Student: The target is a bacterial CsbD family protein, with this sequence: MIKRTLTAIALSTALVSGVVYADGVWDQIEGNWTQFKGQVQDTWGELTDDEMDQIEGKRDQLVGIIQEKYGLAKEAAEQQVDEWAEKIGS

The starting nanobody is: QVQLQESGGGLVQPGGSLRLSCAASGSTSGISMMGWYRQPPGKQREWVATIYRRGSEFYADSVKGRFAISRDNAKNTVYLQMNDLKPEDTAVYYCNAVKNRPDSWGQGTQVTVSS

Structure prediction before any mutation:
């Protein structure tokens, strides 16, 4: 049960079996944002539902909201978001 | 108000290990994030690692696989286990915590990796 949920989200076939683009994982996150919201909130528990709606699965929106919420420098927030997306895509 | 105290720094040979501690005291309820930064000699402070309240951990690329951040919630203490230390890891290491703005910062602990 739990494996199948993680596999369905983490194993986006567009990233593994096809042409791999840096933007491809974020296209999948944006297109399936309802499915990814819970994982984002599990990682960054202080993000509100309104902030999640603001993000809409877009990388730069998530980076900006994390910067503001947690006081992170842009580079730190970007590295964290990119590391998170890499784990989701693996 | 959150007070932070780092400890565990020192002099170590390349390839060695150190464990840094950061004890939080005061009004520690509601801390959402704790982390480590470092300032190498003559350089700007740079991010090293973060642990969020829900347990997610993140690392700068330069330390990934060598450093591990962890937390003991009962003690309000965050640790940084530093393995395979290199001369470029020489820096003053600072702990921070986020609850309300502005962030709380420790005074720093010196780590020197001498070749």
């Amino acid at each position: 049960m739990i494996k199948r949920t993680l596999t369905a989200i983490a194993l986006s076939t567009a990233l593994v079996s096809g042409v791999v683009y840096a933007d491809g994982v974020w296209d999948q996150i944006e297109g399936n944002w309802t499915q990814f919201k819970g994982q984002v909130q599990d990682t960054w528990g202080e993000l509100t539902d309104d902030e999640m709606d603001q993000i809409e699965g877009k990388r730069d929106q998530l980076v900006g909201i994390i910067q503001e919420k947690y006081g992170l420098a842009k580079e730190a927030a970007e590295q964290q978001v990119d590391e998170w997306a890499e784990k989701i895509g693996s | 108000q959150v007070q932070l105290q780092e400890s565990g720094g020192g002099l170590v040979q390349p390839g060695g290990s150190l464990r840094l501690s950061c004890a939080a005291s005061g009004s520690t309820s509601g801390i959402s994030m704790m982390g480590w930064y470092r300032q190498p000699p003559g350089k700007q402070r740079e991010w090293v690692a973060t642990i969020y309240r829900r347990g997610s951990e993140f690392y700068a690329d330069s330390v990934k696989g060598r450093f591990a951040i962890s937390r003991d919630n009962a003690k309000n203490t965050v640790y940084l286990q530093m393995n395979d230390l290199k001369p470029e890891d020489t820096a003053v290491y600072y702990c921070n915590a986020v609850k309300n703005r502005p962030d709380s910062w420790g005074q720093g602990t010196q780590v020197t990796v001498s070749s």

All structures and binding outcomes here are computed predictions, not measurements.

The first mutant combines p.Tyr52Leu and p.Tyr59Asn in the binder's CDR2. Tyr52, numbered sequentially along its chain like every residue here, hydrogen-bonds to target Trp44 and Gln80 and rests against both and Tyr70. Binder Tyr59 makes a backbone hydrogen bond to target Glu83. What is the consequence for binding?

Tutor: Greatly reduced binding is predicted, with no reliable placement on the target. Losing the ring and hydroxyl of Tyr52 is a plausible cause, but this mutant cannot separate the replacements.

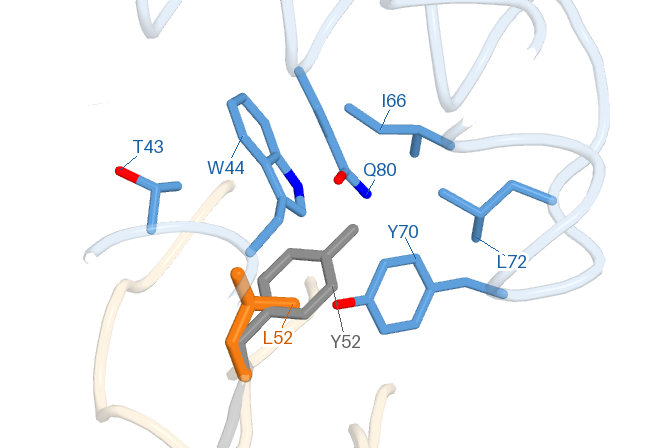
Binder p.Tyr52Leu is overlaid on the earlier pose, with the old side chain gray, the new one orange and target residues, including Trp44, Tyr70 and Gln80, blue. The close-ups each come from a single predicted structure, whose polar contacts are dashed; some don't hold up in repeat predictions, and the text doesn't count them.

Student: In CDR2, Arg54 lies against target Asp42 and Gly45, forming a salt bridge with the aspartate. What is expected of p.Arg54Lys?

Tutor: Improved binding is predicted, making this the best design so far. Lysine keeps the positive charge and the same neighbours, though this model lacks the salt bridge. The contacts do not explain the gain.

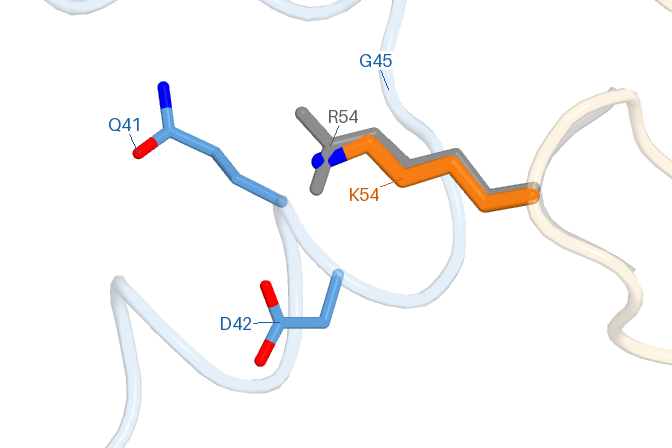
Binder p.Arg54Lys is shown with target Gln41, Asp42 and Gly45.

Student: Ser56 in CDR2 touches target Thr43. Would p.Ser56Pro beat the best design so far?

Tutor: Probably not; they are predicted to be about even, so serine stays. Proline still meets Thr43, while binder Lys54 loses target Gly45 and binder Phe58 loses target Trp44 and Trp84. The serine hydroxyl seems dispensable.

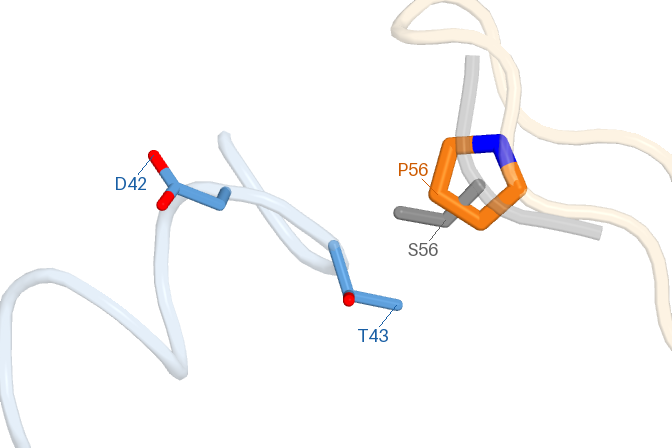
Binder p.Ser56Pro is shown with target Asp42 and Thr43.

Student: Binder Tyr59 now only grazes target Gln79 and Glu83, and Arg101 in CDR3 brushes the target from Glu68 to Gly71. Does combining p.Tyr59Gly and p.Arg101Ile compromise binding?

Tutor: Yes, severely in the prediction, which finds no dependable bound arrangement. Glycine might loosen the backbone beside binder Phe58, and isoleucine removes a charge near target Glu68, but neither can be singled out.

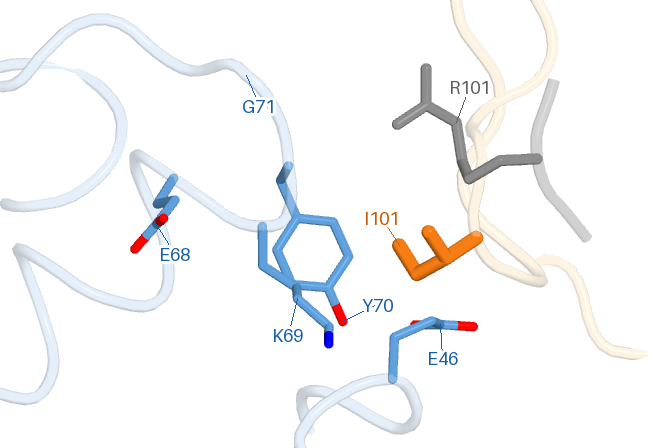
Binder p.Arg101Ile is shown with target Glu46 and Glu68 through Gly71.

Student: Phe58 in CDR2 nestles among target Thr43, Trp44, Gln80, Glu83 and Trp84. Suppose p.Phe58Met were present. Would this be a poorer binder?

Tutor: Yes, it is predicted to be far poorer, without a convincing pose. Methionine is also hydrophobic, but its flexible chain probably cannot fill this site between helices as a flat ring does.

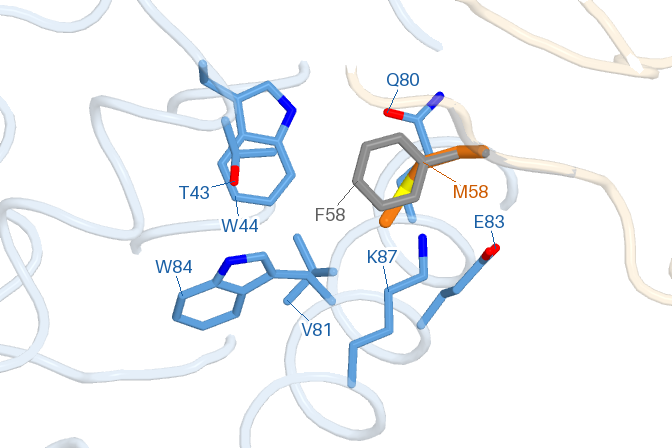
Binder p.Phe58Met is overlaid on the earlier pose among target residues including Trp44, Gln80 and Trp84.

Student: Glu57 in CDR2 has a backbone hydrogen bond to target Lys87. How would you summarise the effect of p.Glu57Ala?

Tutor: Sharply reduced predicted binding, with no settled position on the target. A backbone bond need not depend on the side chain, so the contacts leave this unexplained.

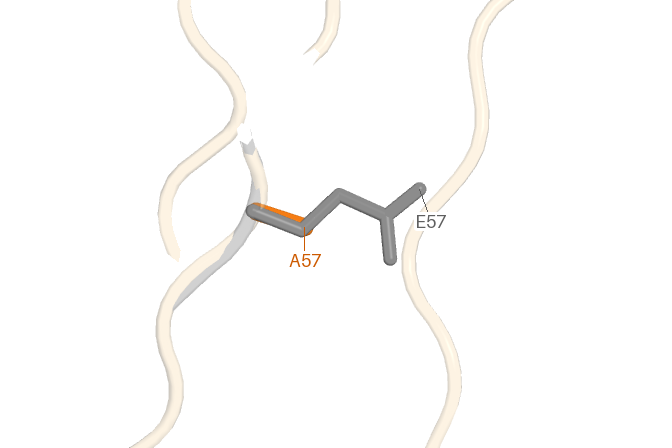
Binder p.Glu57Ala is overlaid on the earlier pose, with no target residue close enough to draw.

Student: Back at binder Ser56, beside target Thr43, what is the expected outcome of p.Ser56Arg?

Tutor: Much diminished binding is expected. Arginine keeps that contact and adds a salt bridge to target Glu83, but the binder shifts and its Lys54 loses target Gly45. Accommodating the long side chain may cost more than the charge pair returns.

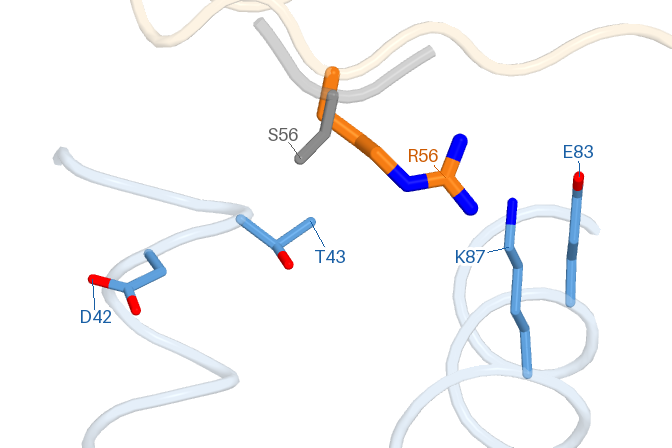
Binder p.Ser56Arg is shown with target Asp42, Thr43, Glu83 and Lys87.

Student: The replacement p.Phe58Tyr adds a hydroxyl to the binder ring that meets target Trp44, Trp84 and their neighbours. If built, would it beat the best design so far?

Tutor: Probably not; it is predicted to fall far short. Tyrosine retains target Thr43, Gln80 and Glu83 but loses both tryptophans, and binder Lys54 loses target Gly45. The proline mutant sheds those contacts harmlessly, so the likelier problem is fitting a polar hydroxyl here.

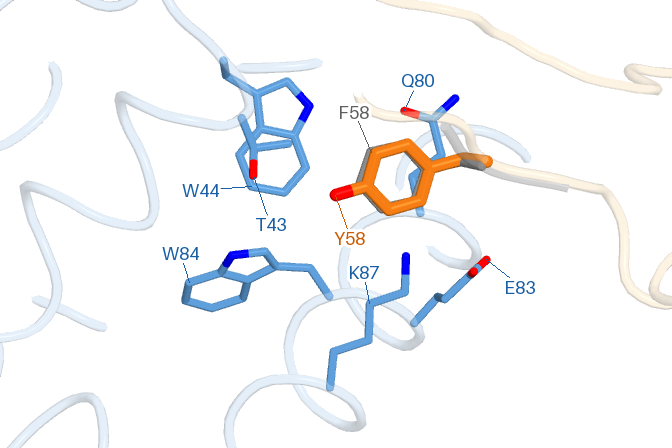
Binder p.Phe58Tyr is shown with target residues including Thr43, Trp44, Glu83 and Trp84.

Student: Arg53 in CDR2 forms a salt bridge with Glu46 in a target loop. Does p.Arg53Tyr compromise binding?

Tutor: Yes, modelled binding suffers heavily, and the docking becomes uncertain. Neutral tyrosine cannot replace the charge pair, which suggests that this bridge helps anchor the binder.

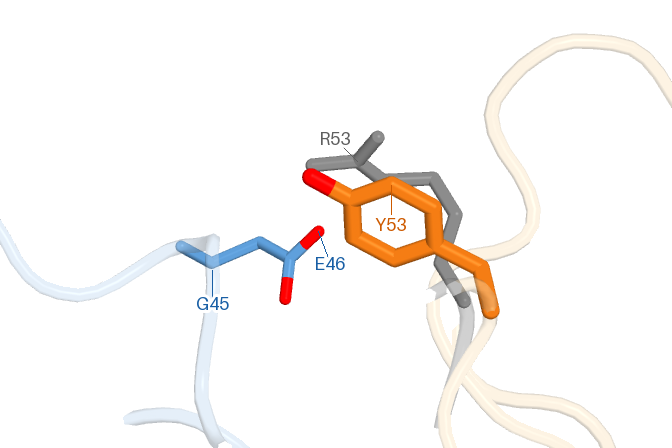
Binder p.Arg53Tyr is overlaid on the earlier pose beside target Gly45 and Glu46.

Student: Ser32 in CDR1 rests against target Glu46, and binder Glu57 has its backbone bond to target Lys87. With p.Ser32Gly and p.Glu57Ile together, would the binder be poorer?

Tutor: No, it is predicted to be better, and both join Lys54 in the best design so far. Gly32 only skims target Glu46 and Tyr70, and Ile57 has no lasting contact. Binder Ser56 gains a hydrogen bond to the backbone of target Thr43, and binder Arg101 settles against target Gly71. Meanwhile, binder Met33 loses target Leu72, binder Phe58 loses target Trp84, and binder Asp61 loses its backbone bond to target Gln79.

Neither replacement can take sole credit, but position 57 evidently can do without glutamate. Perhaps isoleucine supports the local strand in a way alanine does not.

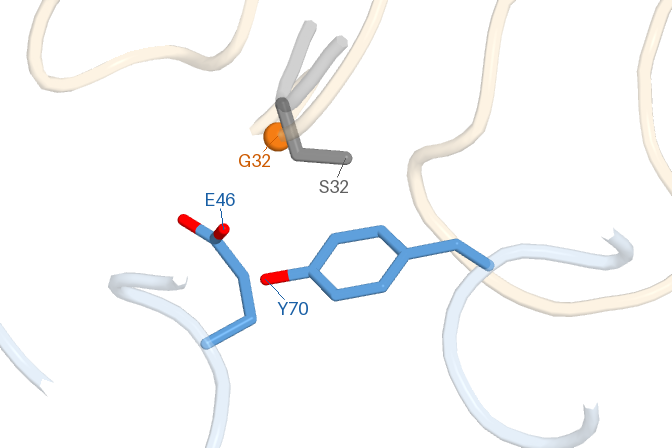
Binder p.Ser32Gly is shown with target Glu46 and Tyr70.

Student: In this design, Met33 in CDR1 touches target Tyr70, while binder Lys54 meets target Gly45 and Asp42, now with a salt bridge to the latter. What follows from p.Met33Lys plus p.Lys54His?

Tutor: Much weaker computed binding, with no trustworthy pose. Lysine brings a charge to a hydrophobic contact, while mostly neutral histidine is a poorer partner for aspartate. Either or both could be responsible.

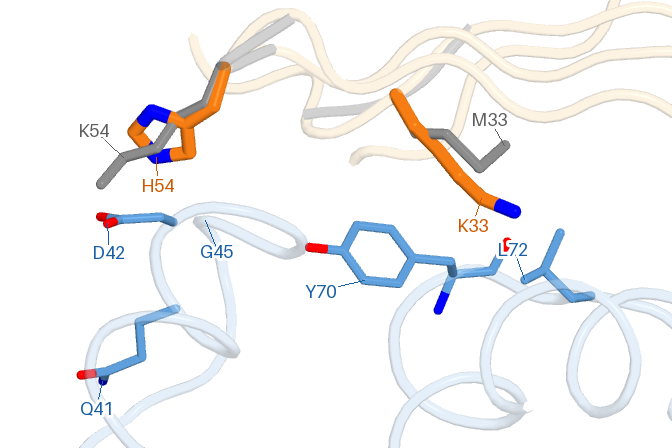
Binder p.Met33Lys and p.Lys54His are overlaid on the earlier pose near target residues including Asp42, Gly45, Tyr70 and Leu72.

Student: Asp103 in CDR3 makes only glancing contact with target Tyr70 and Gly71. What should I expect from p.Asp103Ser?

Tutor: Improved binding is expected, and the replacement is carried into the best design so far. Serine's contact is just as faint, but binder Met33 regains target Leu72 and binder Arg101 reaches target Lys69. Binder Lys54 loses target Gly45, binder Phe58 loses target Trp44, and binder Ser56 loses its hydrogen bond. Removing the charge may help CDR3 settle, an indirect effect that these contacts do not establish.

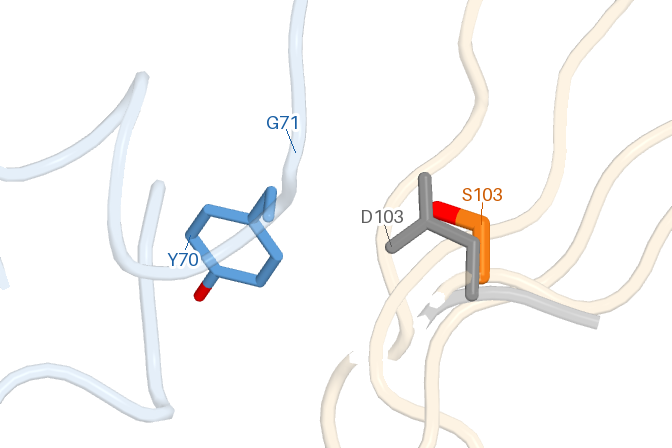
Binder p.Asp103Ser is shown with target Tyr70 and Gly71.

Student: Binder Tyr52 still sits against target Trp44, Tyr70 and Gln80, hydrogen-bonding to the tryptophan and glutamine. Would p.Tyr52Ile alone beat the best design so far?

Tutor: Probably not; it falls far short in the prediction, and no credible complex emerges. Like leucine, isoleucine offers neither an aromatic face nor a hydroxyl, and this site probably uses both.

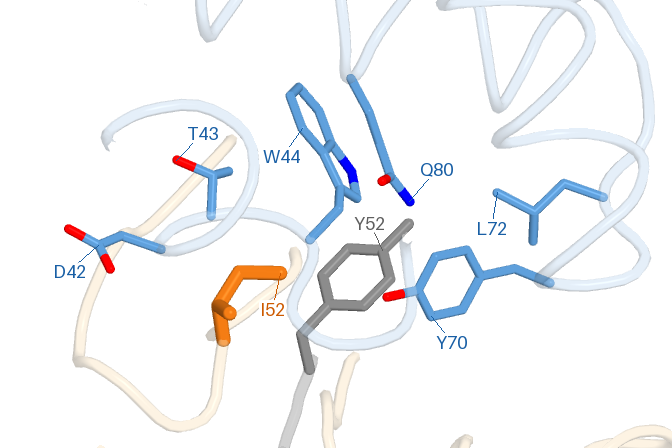
Binder p.Tyr52Ile is shown with target residues including Trp44, Tyr70 and Gln80.

Student: Asn100 in CDR3 has no persistent contact with the target. Does p.Asn100Asp compromise binding?

Tutor: No, it is predicted to match the best design so far, and is not kept. Aspartate finds no steady partner either, which may be why its charge matters little. Elsewhere, binder Lys54 regains target Gly45.

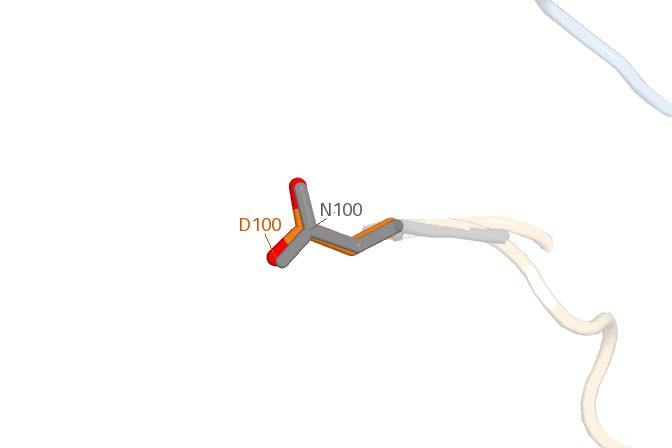
Binder p.Asn100Asp is shown with no target residue near enough to draw.

Student: Binder Arg101 hydrogen-bonds to the backbone of target Glu68 and leans on target Lys69 and Gly71. Would p.Arg101Gln make a poorer binder?

Tutor: No, it is expected to be about as good, and arginine stays. Glutamine keeps the hydrogen bond without the packing, and binder Lys54 again picks up target Gly45. A neutral hydrogen-bond donor appears sufficient.

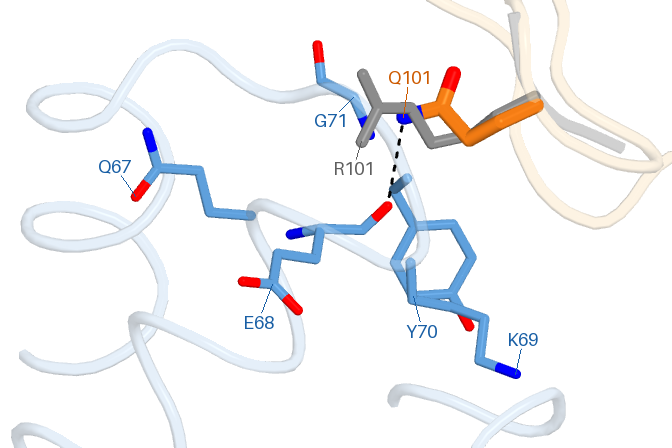
Binder p.Arg101Gln is shown with target Gln67 through Gly71.

Student: Binder Gly32 hardly reaches target Glu46 and Tyr70. What does p.Gly32Ala do to binding?

Tutor: Predicted binding is essentially unaltered, so glycine remains. The added methyl rests against both residues, and binder Phe58 recovers target Trp44, while binder Arg101 loses target Lys69. There seems to be room for a small side chain, but little reward.

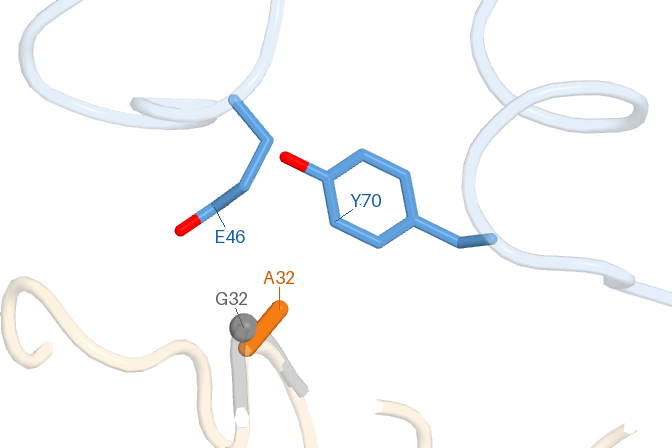
Binder p.Gly32Ala is shown with target Glu46 and Tyr70.

Student: Binder Tyr59 lightly brushes target Gln79 and Glu83. What is the expected outcome of p.Tyr59Asn by itself?

Tutor: Binding is expected to be about unchanged, so tyrosine stays. Asparagine touches the same residues just as lightly, and binder Asp61 regains its backbone bond to target Gln79. This points to p.Tyr52Leu as the trouble in the first mutant, although the surrounding design now differs.

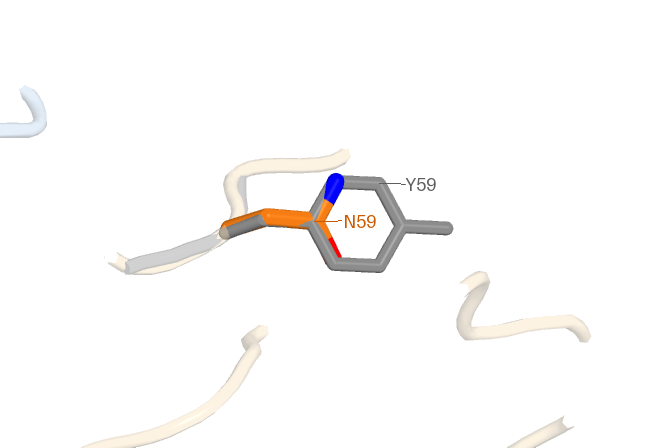
Binder p.Tyr59Asn is shown with no target residue within drawing distance.

Student: Which design is best overall?

Tutor: The one carrying p.Ser32Gly, p.Arg54Lys, p.Glu57Ile and p.Asp103Ser, which has a confidently modelled interface and is predicted to bind far better than the start. Its sequence is: QVQLQESGGGLVQPGGSLRLSCAASGSTSGIGMMGWYRQPPGKQREWVATIYRKGSIFYADSVKGRFAISRDNAKNTVYLQMNDLKPEDTAVYYCNAVKNRPSSWGQGTQVTVSS

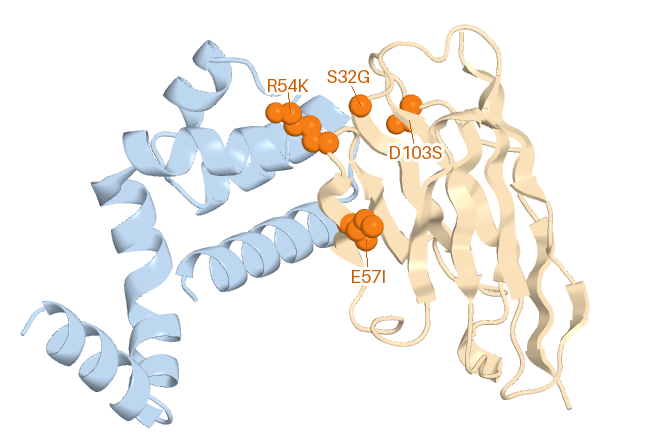
The whole final complex shows the target in pale blue and the binder in pale orange, with side chains that differ from the start as orange spheres.

Student: What does this target want from a binder?

Tutor: The predictions favor an aromatic core in CDR2: tyrosine at 52 to hydrogen-bond with target Trp44 and Gln80, and phenylalanine at 58 against target Thr43, Gln80 and Glu83. Beside it they favor positive charges, with arginine at 53 paired to target Glu46 and lysine at 54 near target Asp42.

Around that core, binder Met33 and Val98 give target Tyr70 hydrophobic company, and position 101 offers a hydrogen bond to the backbone of target Glu68, from either arginine or glutamine. The modelled framework contributes too, though no mutant tests it. Its Trp47 covers target Ala76, Gln79 and Gln80, its Tyr37, Thr50 and Asp61 supply hydrogen bonds, and its Lys64 pairs with target Glu83.

The predicted gains come at the edges, with lysine at binder position 54, serine at 103, and glycine at 32 together with isoleucine at 57. The predictions disfavor aliphatic residues at 52, methionine or tyrosine at 58, tyrosine at 53, arginine at 56 and alanine at 57, as well as the pairs p.Tyr59Gly with p.Arg101Ile and p.Met33Lys with p.Lys54His. They favor keeping the core intact and adjusting its surroundings, without assuming that an added contact means stronger predicted binding.